# Minibinder variants against XRCC4

The target was the DNA repair protein XRCC4 from Notothenioidei.

Target sequence: MHVSVREVCIPSEPDSAYFLRVAWKGRGLESGFQLLLTDGQDAWKGDVSEASVCAEAEELEMQMERYVQDLHQALTDTTSSFSFNLTPSPPKHTSTLTLAYEKVQKDISFRLGSADLKADPDPAEALRELLTHSLQRGNHLKEENQNLKEENLKMRGEHRRISAE

Starting minibinder: SEEEEEELEWISAREFVEAAFEMLESDELSEEDIEIIREALRIVREYEGNARVRVRNGPEVLRRIARIAARRRRRQ

Every structure and binding outcome here was predicted computationally, not measured.

## The loop facing target E61

The variant N50G ranked higher than the starting design and became the template, the design on which the next replacement was made. In this binder loop, N50 had rested against target E61 and hydrogen-bonded to it. Glycine bonded to E61 through its backbone, while neighbouring binder A51 gained a backbone-to-backbone hydrogen bond with target L60. Binder V53 also reached target I108, although binder R52 came near the like charge of target R111. Removing the side chain probably let the two backbones fit together more closely.

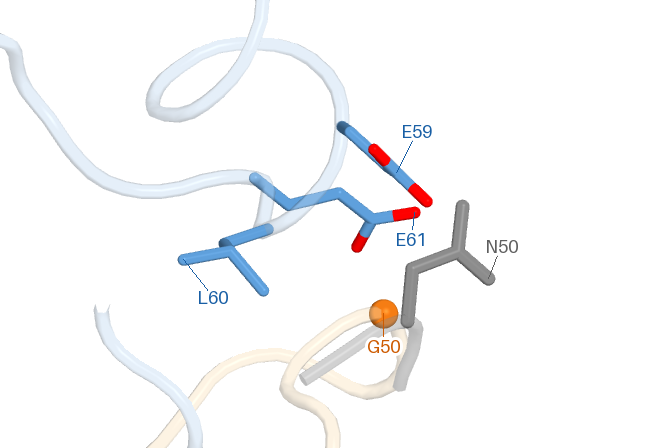
N50G beside target E59, L60 and E61, with the old side chain in gray, the new residue in orange and the target in blue. Each close-up shows one of several predicted models, with close polar atoms joined by dashes; the discussion ignores those that don't recur across predictions.

E48P, in the same loop, also ranked higher, so the template now carried both replacements. Binder E48 had lain against target E61, putting negative charges close together. Proline kept that contact without the charge and also touched target M62. Relief of repulsion was a likely reason, though a stiffer loop may have helped too.

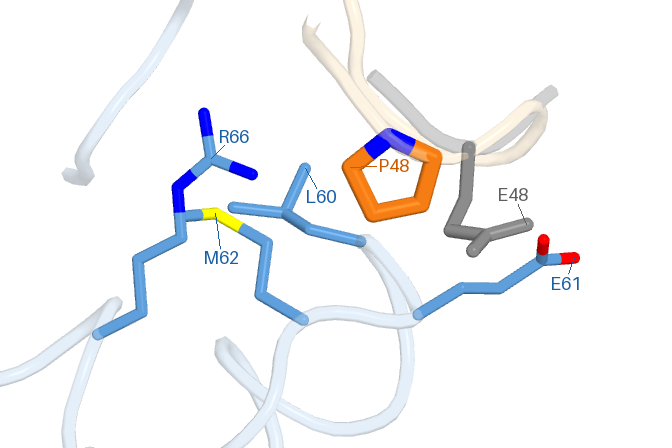
E48P with target L60, E61, M62 and R66.

## Around the target strand, and the binder's first helix

V53A left the ranking about where it was and was not kept. Valine in the binder's strand had touched target I108 and F110, whereas alanine reached only F110. Binder V44 also lost target I108, and binder Y47 lost its hydrogen bond to target K103 while gaining packing against Q105. The hydrophobic patch apparently tolerated a smaller side chain here.

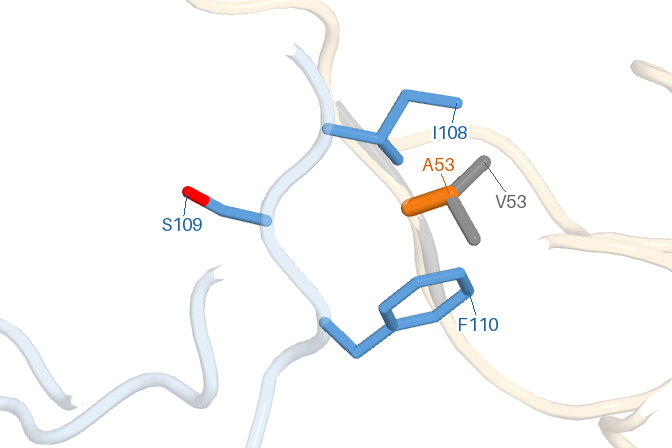
V53A next to target I108, S109 and F110.

With P59S, the design ranked about level with the template, which stayed in place. The binder's loop proline had leaned on target D107, and serine only grazed it, suggesting that this contact contributed little.

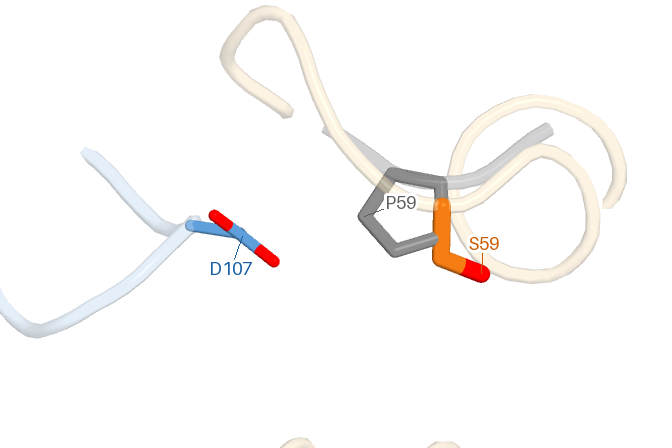
P59S beside target D107.

E4D made no real difference to the ranking and was set aside. Neither acidic residue, in the binder's first helix, made lasting contact with the target, so shortening the side chain had little to disturb.

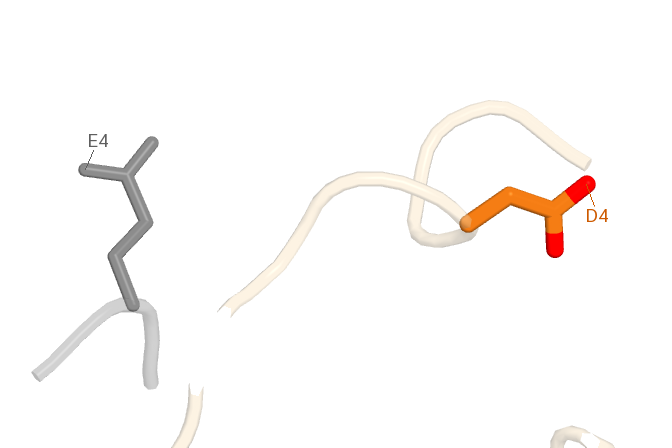
E4D, with the old binder overlaid on the new pose and no target residue near enough to draw.

## The loop, third helix and strand

G50W ranked far lower than the template and was discarded. In place of glycine's backbone hydrogen bond to target E61, tryptophan lay against target E59 and E61 and bonded to the E59 backbone. Meanwhile, contacts present in the template disappeared: the salt bridge from binder R14 to target E61, the packing of binder Y47 against target R66, and the backbone bond from binder A51 to target L60. The bulky ring seemed to gain its own contacts at the expense of the surrounding fit.

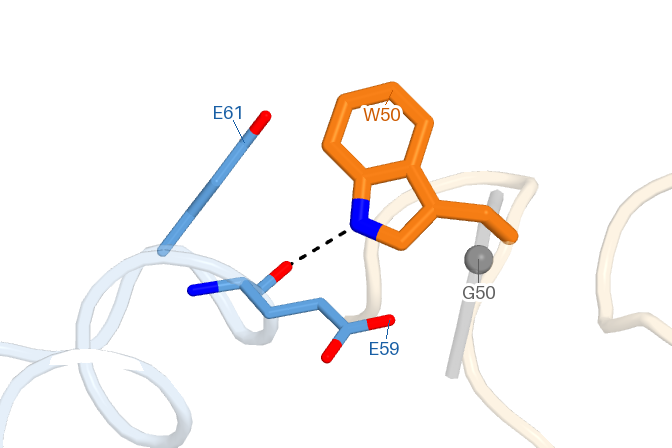
G50W near target E59 and E61, with the old binder overlaid on the new pose.

The ranking hardly moved with E46Q, and the template kept its glutamate. This position in the binder's third helix hydrogen-bonded to target R66 through its backbone, as glutamine did too. That probably explained why the negative charge was dispensable.

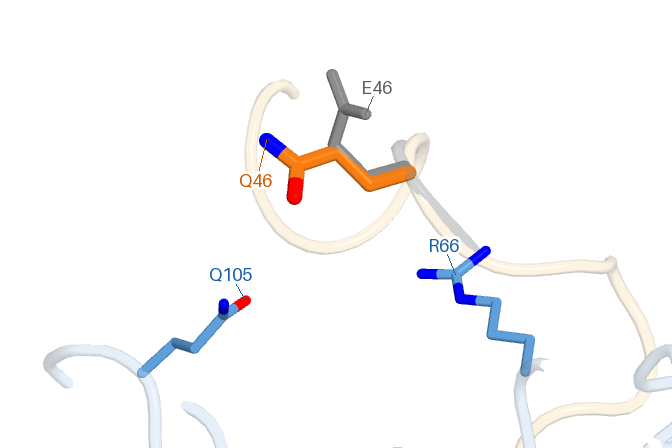
E46Q with target R66 and Q105.

V44I, in the same helix, ranked about the same and was not adopted. Valine had touched target I108, and the longer isoleucine reached F110 as well, but binder F16 lost its contact with I108. The extra methyl group may simply have redistributed the hydrophobic packing.

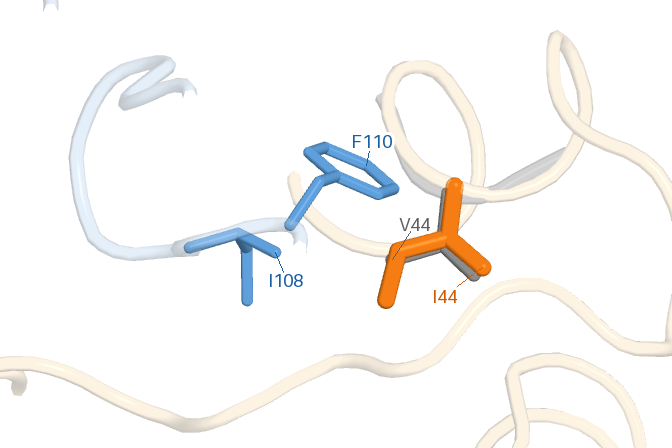
V44I beside target I108 and F110.

V53L ranked neither clearly higher nor lower, leaving the template unchanged. Leucine covered target I108 and F110 from the strand, just as valine had. Binder Y47 gained packing against target Q105, while binder F16 and V44 lost target I108 and binder W10 lost target S109. Together with the alanine variant, this suggested some freedom in size among aliphatic residues at position 53.

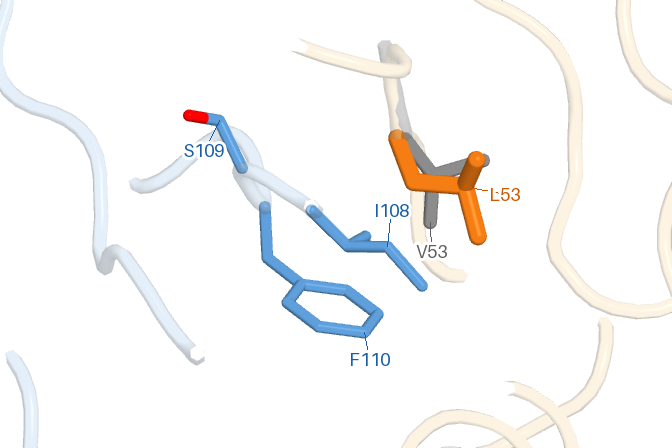
V53L next to target I108, S109 and F110.

G50F sent the design far lower in the ranking and was dropped. Phenylalanine sat against target E59 and E61 without glycine's backbone hydrogen bond. Binder R14 again lost its salt bridge to E61, and target R66 lost its contacts with binder E46 and Y47. As with tryptophan, an aromatic ring appeared to unsettle the interface well beyond the replaced residue.

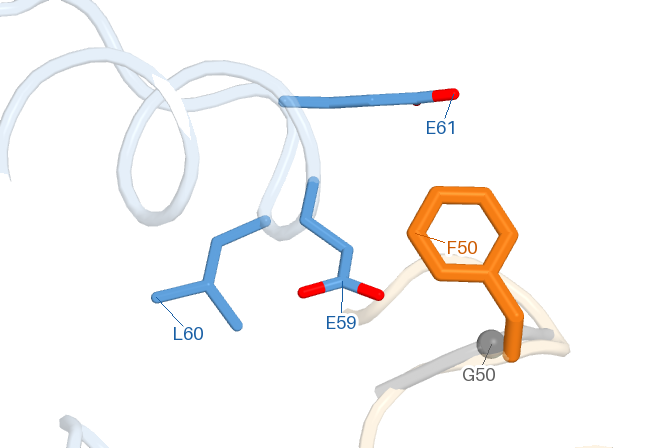
G50F near target E59, L60 and E61, with the old binder overlaid on the new pose.

## From target K106 across to R66 and E61

The variant E39D ranked roughly even with the template and was not carried forward. Glutamate in the binder's third helix had both lain along target K106 and formed a salt bridge with it. The shorter aspartate kept only the salt bridge, so the extra packing seemed unimportant. Since both residues were acidic, the need for the charge itself went untested.

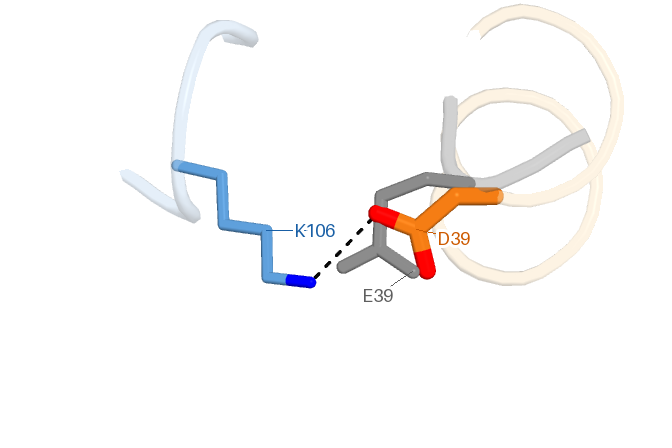
E39D beside target K106.

Y47I ranked far lower, and tyrosine was retained. From the binder loop, Y47 had rested against target R66 and F110 and hydrogen-bonded to K103 and Q105, linking the target's helix with its strands. Isoleucine kept only F110. Binder I43 also lost target F110, binder W10 lost target S109, and binder R14 lost its salt bridge, although binder P48 gained target L60. Hydrophobicity alone appeared insufficient: isoleucine lacked both the reach of the ring and a hydroxyl for hydrogen bonding.

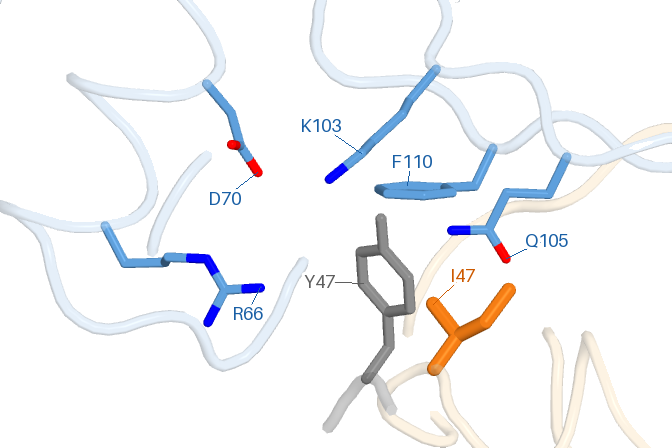
Y47I among target R66, D70, K103, Q105 and F110.

With A51Y, the design ranked far lower than the template, so alanine stayed. Alanine in the binder loop had paired its backbone with that of target L60. Tyrosine instead pressed against target L60, M62, F110 and L112, while binder E46 and Y47 lost their hold on target R66. Although those hydrophobic neighbours would normally suit an aromatic ring, making room for it probably pushed the loop out of position.

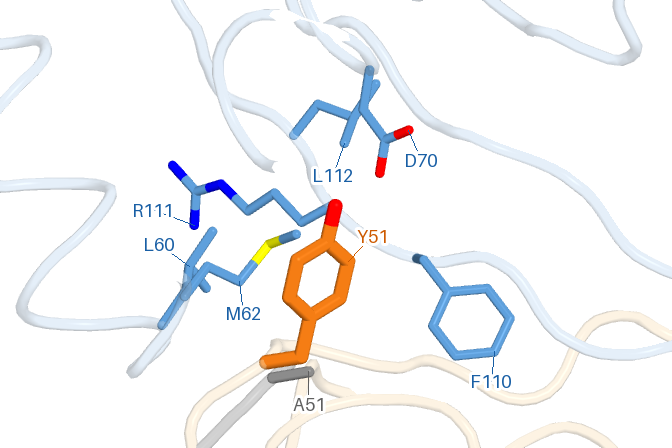
A51Y among target L60, M62, D70, F110, R111 and L112.

G50R ranked lower and was not kept. Arginine gave up glycine's backbone bond but formed a salt bridge with target E61, touched E59 and E61, and hydrogen-bonded to the backbones of E58 and E59. Binder R14 lost its own bridge to E61, binder Y47 lost target R66, and binder P48 shifted from target M62 to L60. A positive charge suited this acidic stretch, which may have made the drop smaller than with the aromatic replacements, but it apparently could not repay the disruption.

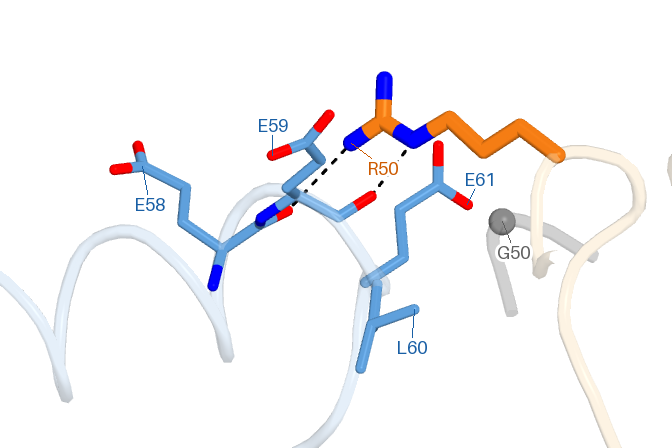
G50R with target E58, E59, L60 and E61.

G50N, which restored the starting residue while keeping binder P48, ranked far lower and was rejected. Glycine's bond to target E61 was gone, and asparagine merely brushed target E59 without regaining its original E61 contacts. Binder P48 picked up target L60, but binder R14 lost its salt bridge and binder E46 and Y47 lost target R66. Even this modest side chain was costly, suggesting that the loop needed glycine's small size or its unusual freedom of backbone angles.

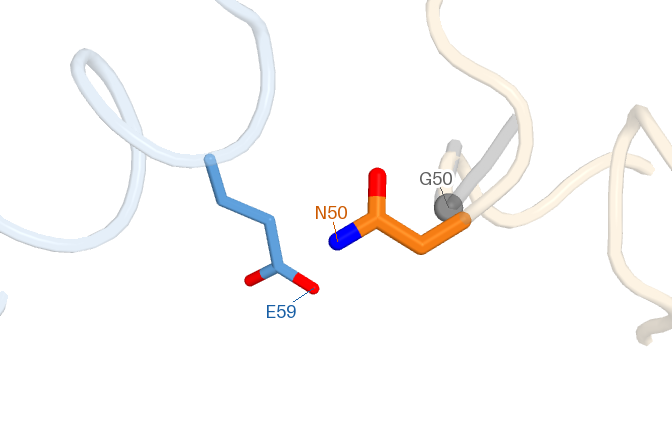
G50N near target E59, with the old binder overlaid on the new pose.

E46K had little effect on the ranking, and the template stood. Lysine preserved the backbone hydrogen bond to target R66 despite reversing the charge. As with glutamine, the side chain at this helix position seemed to matter little.

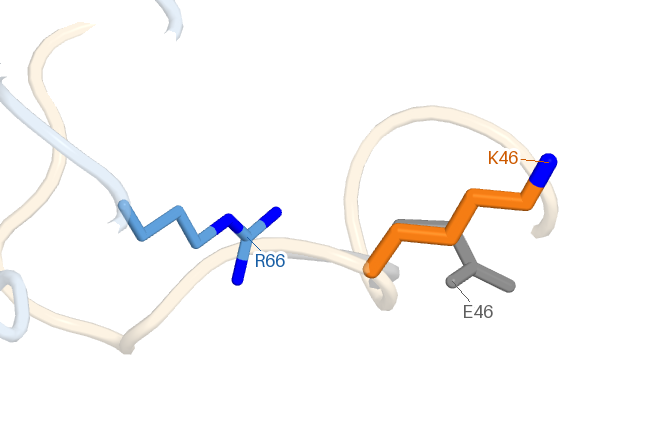
E46K beside target R66.

## The whole interface

The best design overall carried N50G and E48P. It ranked higher than the starting design, and its interface was predicted with confidence.

Final minibinder: SEEEEEELEWISAREFVEAAFEMLESDELSEEDIEIIREALRIVREYPGGARVRVRNGPEVLRRIARIAARRRRRQ

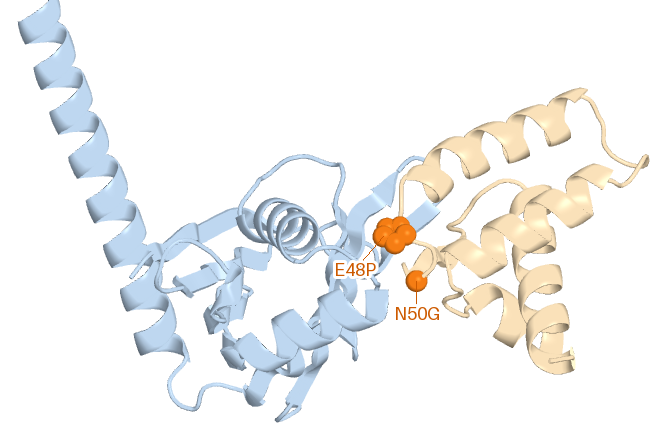
The final complex, with the target in pale blue, the binder in pale orange and the replacements E48P and N50G as orange spheres.

The predictions favored a binder loop fitted closely against target L60, E61 and M62. That meant proline over glutamate at binder position 48, glycine at 50, and a small residue such as alanine at 51, with the latter two bonding through their backbones. At 47 they favored tyrosine, able both to pack and to hydrogen-bond. Every lower-ranked variant lost the packing between position 47 and target R66, and most also lost the salt bridge from binder R14 to target E61.

Along the target's strands, the modelled interface used hydrophobic binder residues W10, F16, I43, V44 and V53 to cover target I108 and F110. Binder R52, R54 and R56 paired with the target backbone, R54 and R56 formed salt bridges with target E102, and an acid at binder position 39 met target K106. Of these, only 39, 44 and 53 were varied, and they accepted conservative replacements, so the case for the others rested on contacts alone. Binder positions 4, 46 and 59 tolerated the replacements tried without benefiting.

The predictions argued against an acid at binder position 48, any of the side chains tried at 50, a bulky ring at 51, and exchanging Y47 for an aliphatic residue like isoleucine. In this loop, they favored preserving the backbone fit over adding side-chain contacts.